# Designing a minibinder against 3-alpha-hydroxysteroid dehydrogenase

The surface this binder covers on bacterial 3-alpha-hydroxysteroid dehydrogenase is a beta strand flanked by helices. The 81-residue minibinder pairs its first strand with the target's strand and lays its first helix alongside. All structures and binding outcomes here come from computation, not measurement.

Target sequence: MLDVNLTGTMLGIKSVITPMIAAGGGSIINMSSIQGMRGTPGNHGYVASKWAIRGLTKSAALELAANNIRVNSLHPGMVRTPMTAHMPEDLVAAPMGRIADPVEVSTFVVFLASDESSFATGAEFVMDGGLITDVPHRV

Starting binder: MKALLRVLTQILEDLGGATMQILSWRNKDTGKLVVFFFVRSPNGDETVLMLEFDDDDDDDEVDVEVLDPDGNVKRKTISAN

Predicted starting complex, target first:
């Protein structure tokens, strides 16, 4: 029987981490955004929360490293979802010229959840088609 | 990890940016990879999805457990989308 303690979600990471420690390790992926690394006007609460995830990830990674529990943040750019379905893709000024498909996020999550990323903890993983690595400029 | 990829992709397509955390570990009793999805819907409801994945290369099916607010666990098996 798999017990999931929904009331323990507010009691936080401690309830989820206990089975990870018992298992000898695990992986935690905190979903952030490129808006956790840049400002966006008109969305103050969202931006602040996504920036905060970066610090929480690093603090948790350091606390849990001795338990072989890795903690990383993922920072997608624009992803094609029902919420974004009506947005023109050319509104995203990414160097790759498109937005991501959901499977492109999924493959990264699988990598971070697996032993293939066994030495990555406290890290920030950006997958945005090159968007925030550039310096804004006029063409 | 083909089944994990297909199920995760379906969750991301259906829920978009509602996924807040993804947590994984090995279940010591079954040897399967357990994956938790902590998801917050647009109306503010929080949902936990628990999935277990076989390492079998031919496994096209994934067991899913969804914990509702009343504490009931609903089980089903998911194949390819």
């Amino acid at each position: 029987m798999l017990d999931v303690n929904l009331t323990g979600t507010m009691l936080g990471i401690k309830s989820v981490i206990t089975p990870m420690i018992a298992a000898g390790g695990g992986s935690i992926i905190n979903m952030s955004s490129i808006q956790g690394m840049r400002g966006t006007p008109g969305n103050h609460g969202y931006v602040a929360s996504k920036w905060a995830i970066r610090g929480l990830t690093k603090s948790a990674a350091l606390e849990l490293a001795a338990n072989n529990i890795r903690v990383n943040s993922l920072h997608p750019g624009m992803v094609r979802t029902p919420m974004t379905a009506h947005m023109p893709e050319d509104l995203v000024a990414a160097p790759m010229g498109r937005i991501a498909d959901p499977v492109e996020v999924s493959t990264f999550v699988v990598f971070l959840a697996s032993d293939e990323s066994s030495f990555a903890t406290g890290a920030e993983f950006v997958m945005d088609g090159g968007l925030i690595t550039d310096v804004p400029h006029r063409v | 990890m083909k089944a994990l990829l297909r199920v995760l992709t379906q969750i991301l397509e259906d829920l978009g940016g509602a996924t807040m955390q993804i947590l994984s570990w090995r279940n010591k009793d079954t040897g399967k990879l357990v994956v938790f999805f902590f998801v917050r819907s647009p109306n503010g409801d929080e949902t936990v999805l628990m999935l277990e994945f076989d390492d079998d290369d031919d496994d096209d099916e994934v067991d899913v457990e969804v914990l509702d607010p009343d504490g009931n666990v609903k089980r089903k098996t998911i194949s390819a989308n």

Each trial makes substitutions in the reference, the best binder so far, and they carry forward only if the new design scores above it.

## The helix and the paired strand

Trial 1. What do Leu5Arg and Leu8Val do to the starting design?

Prediction: The pair scores above it and becomes the reference. In the binder's helix, Arg5 keeps target Val103 but trades target Ser106 and Thr107 for Val110, while the smaller Val8 still meets target Ser106 and Val109. Arginine's long stem may cover nonpolar surface while its charge stays solvated, though neither substitution is tested alone.

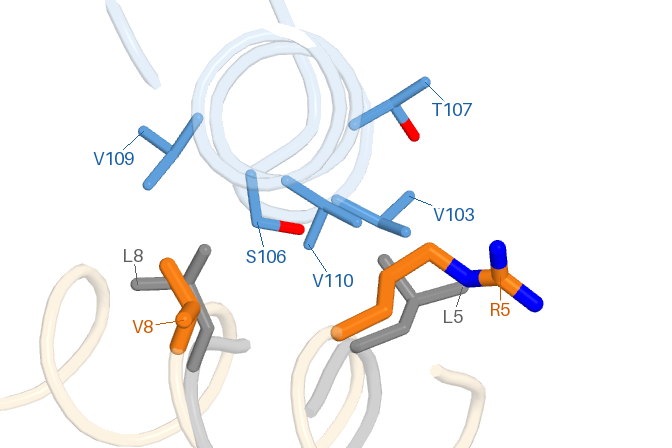
Leu5Arg and Leu8Val near target Val103, Ser106, Val109 and Val110, with old side chains gray, new ones orange and target residues blue. Dashes in these pictures mark polar contacts in a single prediction; a bond that most other predictions lack is treated as absent in the text.

Trial 2. How do Leu4Glu and Leu23Met fare?

Prediction: They are inferior by the score. Glu4 nearly loses leucine's contact with target Val110, plausibly because a carboxylate suits valine poorly. On the binder's strand, Met23 gains target Gly12 and Ile13 but leaves Met20, so either change could be responsible.

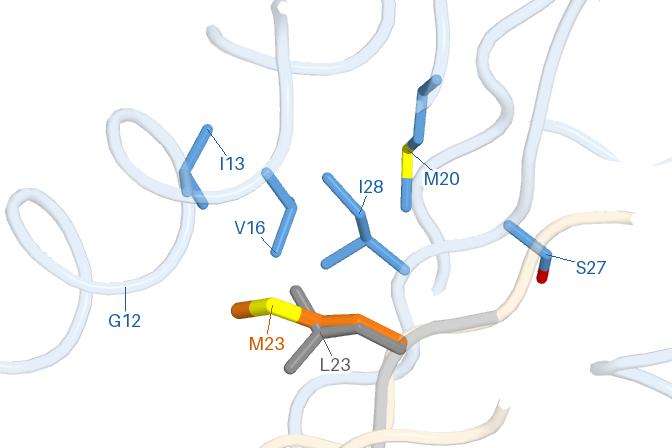
Leu23Met with target Gly12, Ile13, Val16, Met20 and Ile28.

Trial 3. What follows from Leu12Phe, Gly16Pro and Met20Arg?

Prediction: This design is superior by the score, and all three carry forward. Phe12 adds target Val109 to Val105 and Ser106. In the binder's loop, Pro16 rests on target Thr81 and Met83, where glycine has no lasting partner. Arg20 loses target Asn5 but keeps the backbone hydrogen bond to target Met31. Added nonpolar contact and a stiffer loop may both contribute.

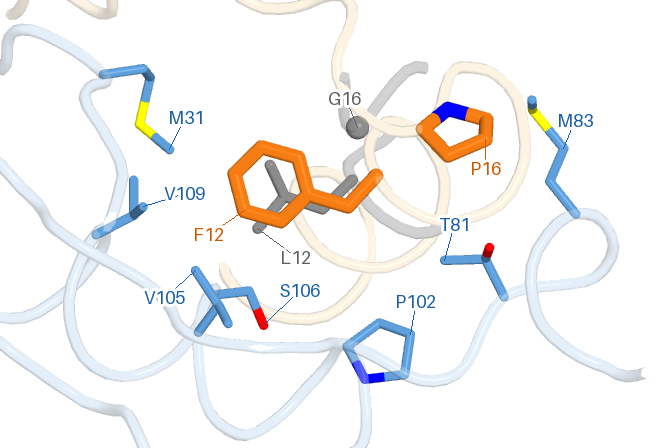
Leu12Phe and Gly16Pro with target Thr81, Met83, Val105, Ser106 and Val109.

Trial 4. Where do Ile22Gln and Phe38His leave the design?

Prediction: It scores below the reference. Gln22 preserves the strand pairing but puts an amide among nonpolar target Ile29, Met31 and Val109. On the binder's second strand, His38 only grazes target Gly12, which phenylalanine covers. Added polarity at either site is a likely cost.

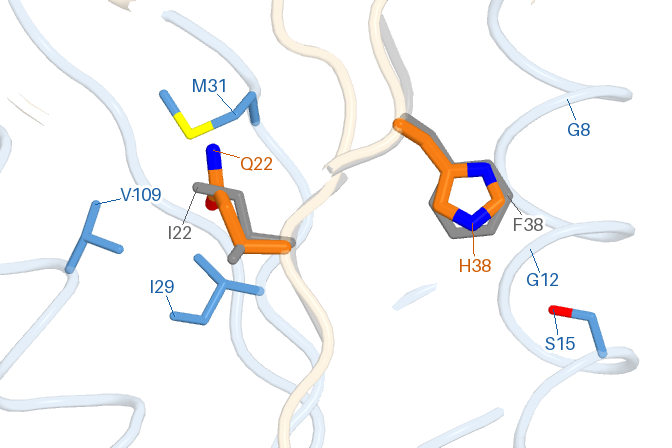
Ile22Gln and Phe38His with target Gly12, Ser15, Ile29, Met31 and Val109.

## Helix ends and strand side chains

Trial 5. How do Met1Ile and Leu4Phe compare with the reference?

Prediction: They score below it. Both positions still contact target Val110, and Phe4 also reaches target Ala113. Binder Phe36 loses target Val16, but the local contacts offer no clear explanation.

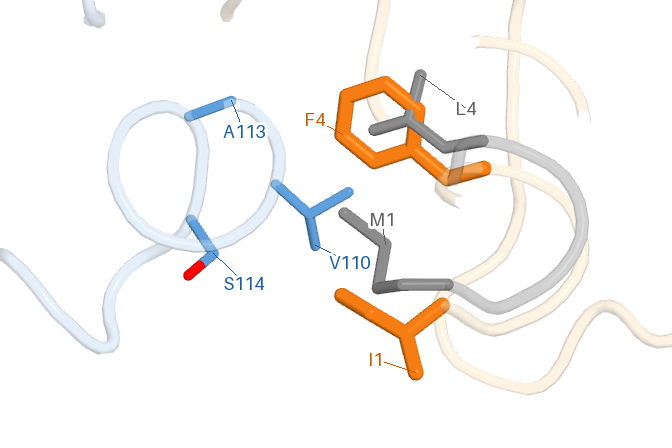
Leu4Phe and Met1Ile with target Val110, Ala113 and Ser114.

Trial 6. What comes of Arg20Thr and Gln21Ala?

Prediction: The score is about level. Thr20 retains the backbone bond to target Met31, which needs no particular side chain. Ala21 gives up glutamine's hydrogen bond to target Asn30, suggesting that this bond is dispensable.

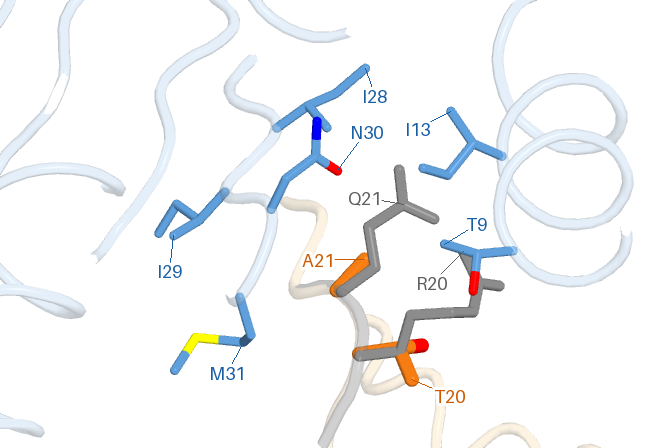
Gln21Ala and Arg20Thr with target Ile29, Asn30 and Met31.

Trial 7. What is the effect of Glu13Pro and Leu33Phe?

Prediction: By the score, the result is inferior. Pro13 loses glutamate's contact with target Pro102, and binder Thr9 loses both target Pro102 and its hydrogen bond to Ser106. Proline lacks a backbone amide hydrogen and may distort the helix. Binder position 33 only brushes target Ala113, before and after.

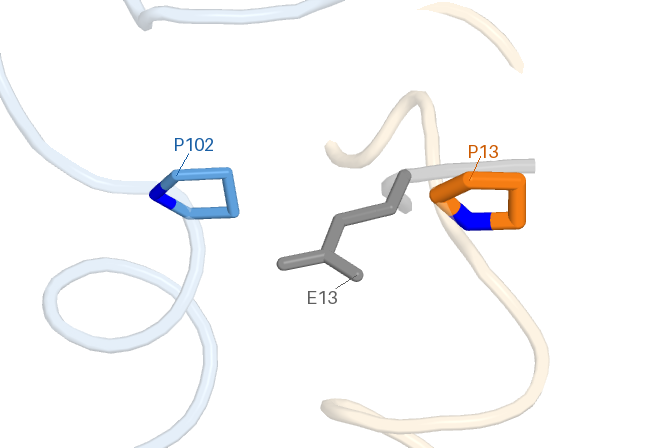
Glu13Pro beside target Pro102.

Trial 8. How does the design respond to Ile22Val and Asp45Gly?

Prediction: Its score hardly moves. Val22, branched and nonpolar like isoleucine, maintains the backbone pairing and the contacts with target Ile29 and Val109. Position 45, on the binder's third strand, has no regular target partner in either form.

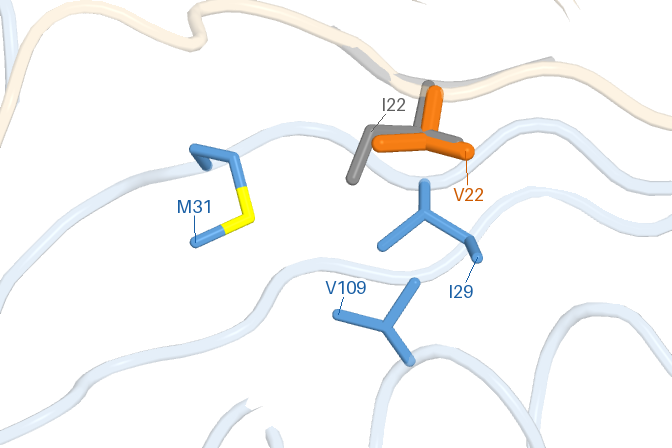
Ile22Val with target Ile29, Met31 and Val109.

Trial 9. What happens with Met1Ile, Phe38Leu and Asp68Ser?

Prediction: The design scores far below the reference. Ile1 keeps target Val110, but Leu38 leaves target Gly12, and Ser68 loses a faint contact with target Val4. As in trial 4, removing Phe38 may matter, although Met1Ile also appears in an earlier inferior design.

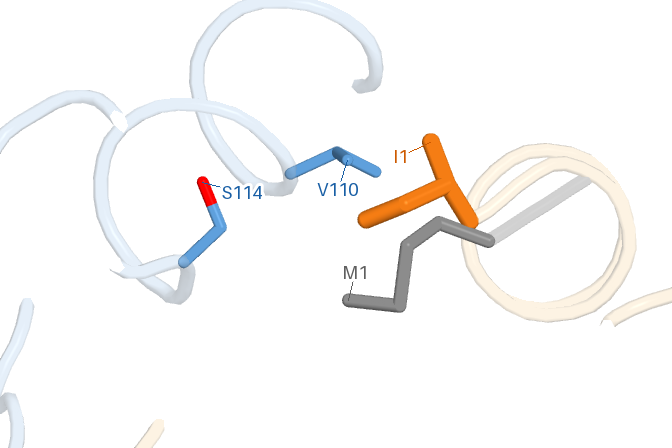
Met1Ile with target Val110 and Ser114.

Trial 10. How do Gln21Arg and Lys28Arg score?

Prediction: They roughly tie with the reference. Arg21 still hydrogen-bonds to target Asn30, adds bonds to target Thr9 and lies along target Gly12, Ile13 and Ile28. In a binder loop, Arg28 keeps target Ala23 but loses the bond to the backbone of Ala22. Gains and losses may cancel.

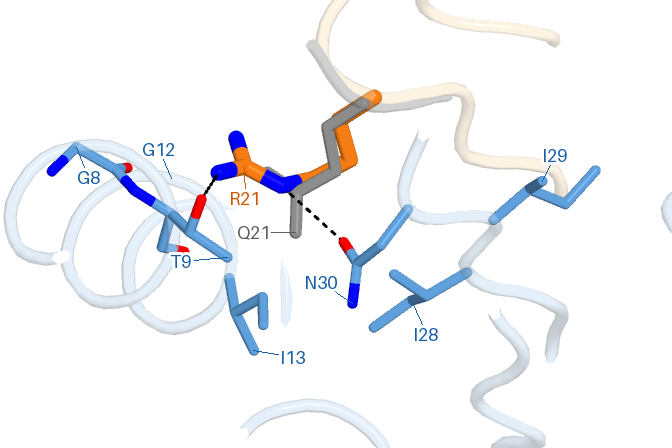
Gln21Arg with target Thr9, Gly12, Ile13, Ile28 and Asn30.

## Nonpolar patches beside the target strand

Trial 11. What do Phe12Val and Gln21Trp bring?

Prediction: The pair is inferior by the score. Val12 touches target Pro102 and Val105 but no longer Ser106 or Val109. Trp21 reaches target Leu2 and Val4 while losing the Asn30 hydrogen bond, and binder Phe38 leaves target Gly12. Valine may be too small, or tryptophan disruptive.

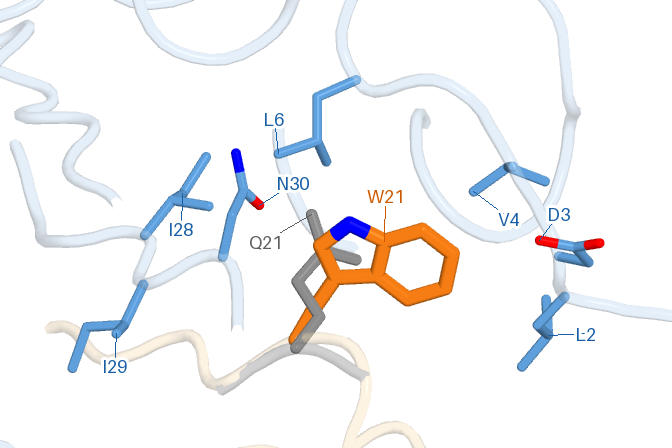
Gln21Trp with target Leu2, Val4 and Asn30.

Trial 12. How do Thr19Trp, Asp45Tyr and Pro69Ile turn out?

Prediction: They are far inferior by the score. Binder Thr19 sits against target Met31, which the bulkier Trp19 only skims. Tyr45 stays off the target, Ile69 loses glancing contacts with target Val4 and Asn5, and binder Phe36 leaves target Val16. Altered binder loops might explain a drop this large.

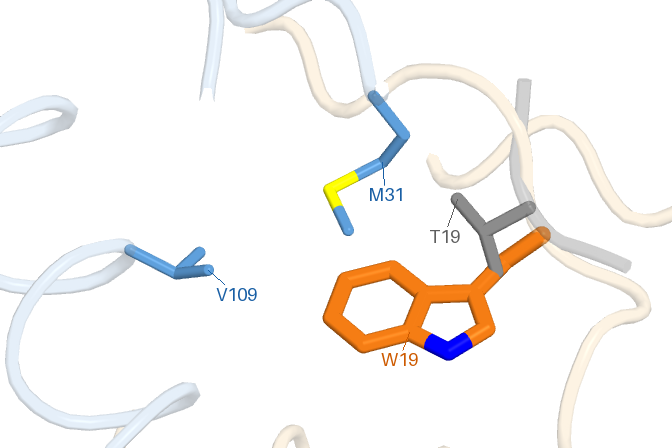
Thr19Trp with target Met31 and Val109.

Trial 13. What results from Leu4Phe, Arg5Lys and Ser24Ala?

Prediction: The score is essentially unchanged. Phe4 adds target Ala113, and Lys5 exchanges target Val103 for Thr107 while keeping Val110. Lacking a hydroxyl, Ala24 loses the hydrogen bond to target Ala113 but still pairs with target Ser27. The loss in trial 5 therefore need not come from Phe4.

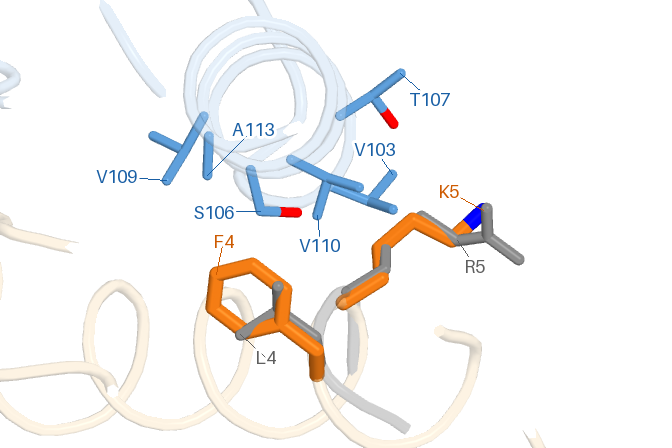
Arg5Lys and Leu4Phe with target Val103, Thr107, Val110 and Ala113.

Trial 14. Where do Arg20Leu and Trp25Phe place the design?

Prediction: It scores below the reference. Leu20 adds packing against target Met31, while Phe25 keeps target Pro19, Met20 and Ala23 but loses Val16. Tryptophan's larger ring may span this patch better, though Leu20 could also be at fault.

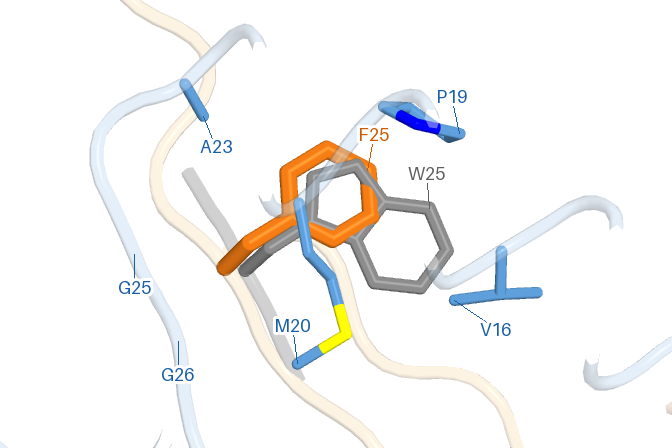
Trp25Phe with target Val16, Pro19, Met20 and Ala23.

Trial 15. What about Phe12Ile and Leu23Val?

Prediction: They score on a par with the reference. Ile12 trades target Val109 for Pro102 and, unlike valine, retains target Ser106. Val23 meets target Val16, Met20 and Ile28 just as leucine does, so both nonpolar replacements seem tolerated.

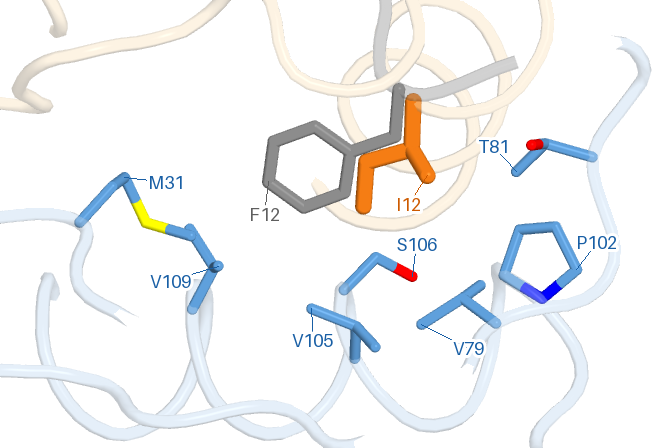
Phe12Ile with target Pro102, Val105, Ser106 and Val109.

## Around the helix-to-strand loop

Trial 16. How does Gly17Glu fare together with Leu23Val?

Prediction: The combination scores above the reference and replaces it. Glu17 hydrogen-bonds to target Tyr46, where glycine has no stable contact. Val23 keeps leucine's partners, while binder Ser24 and Phe38 gain packing against target Ala113 and Val16, respectively. Since Val23 also appears in the level trial 15, the new bond is the likelier cause, though it is not isolated.

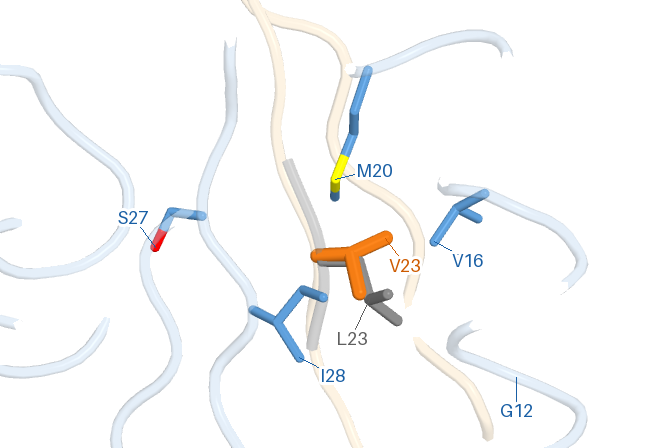
Leu23Val with target Val16, Met20 and Ile28.

Trial 17. What do Glu13Lys and Asp54Gly do?

Prediction: The score stays about the same. Lys13 rests on target Pro102 as glutamate does, suggesting that the side chain's stem matters more than its charge. Binder loop position 54 remains off the interface.

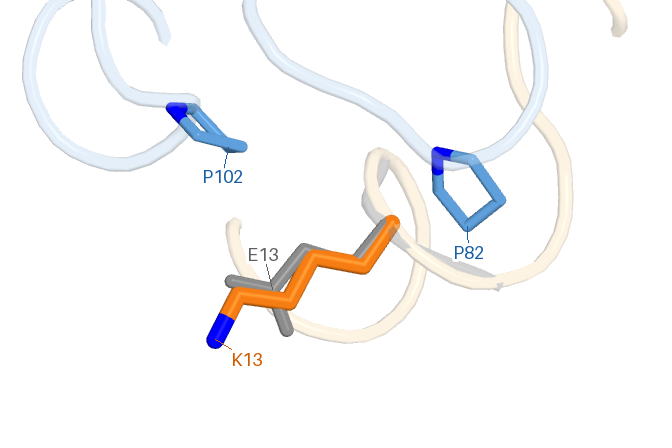
Glu13Lys with target Pro82 and Pro102.

Trial 18. How do Ala3Val, Arg20Leu and Phe53Ile compare?

Prediction: The design is inferior by the score. Binder positions 3 and 53 have no lasting target contacts, and Leu20 again lies against target Met31. However, binder Glu17, Phe12 and Thr9 lose target Tyr46, Val109 and Val103, respectively, perhaps because the binder shifts.

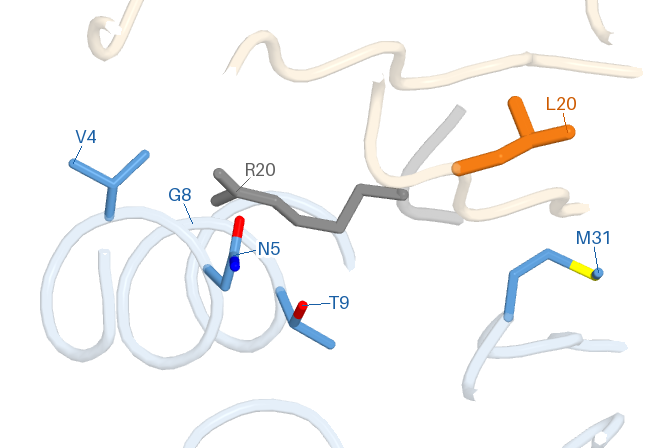
Arg20Leu with target Asn5, Thr9 and Met31.

## The whole interface

The best design comes from trial 16 and carries Leu5Arg, Leu8Val, Leu12Phe, Gly16Pro, Gly17Glu, Met20Arg and Leu23Val. It scores far above the start, and its interface is predicted with confidence.

Final binder: MKALRRVVTQIFEDLPEATRQIVSWRNKDTGKLVVFFFVRSPNGDETVLMLEFDDDDDDDEVDVEVLDPDGNVKRKTISAN

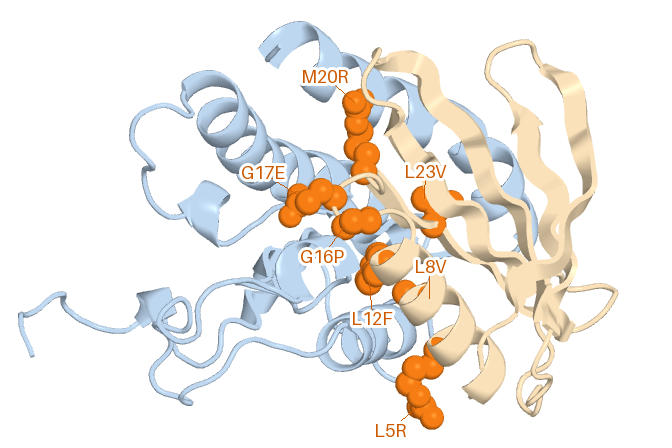
The final complex, with the target pale blue, the binder pale orange and side chains that differ from the start as orange spheres.

The predictions favor a binder strand whose positions 20, 22 and 24 pair through the backbone with target Met31, Ile29 and Ser27. They favor branched nonpolar side chains at binder 22 and 23, tryptophan at 25, and phenylalanines at 36 and 38 over target Val16 and Gly12. Binder position 21 is more permissive.

In the binder's helix, the preferred pattern is nonpolar residues at 4, 8 and 12 against target Val105, Val109 and Val110, a long basic residue at 5, and Thr9 bonded to target Ser106. In the following loop, it is Pro16 against target Thr81 and Met83, and Glu17 reaching target Tyr46.

Although no substitution is tested alone, the predictions argue against polar residues at binder 4 or 22, proline at 13, leucine at 20, tryptophan at 19 or 21, and smaller replacements for Trp25 or Phe38.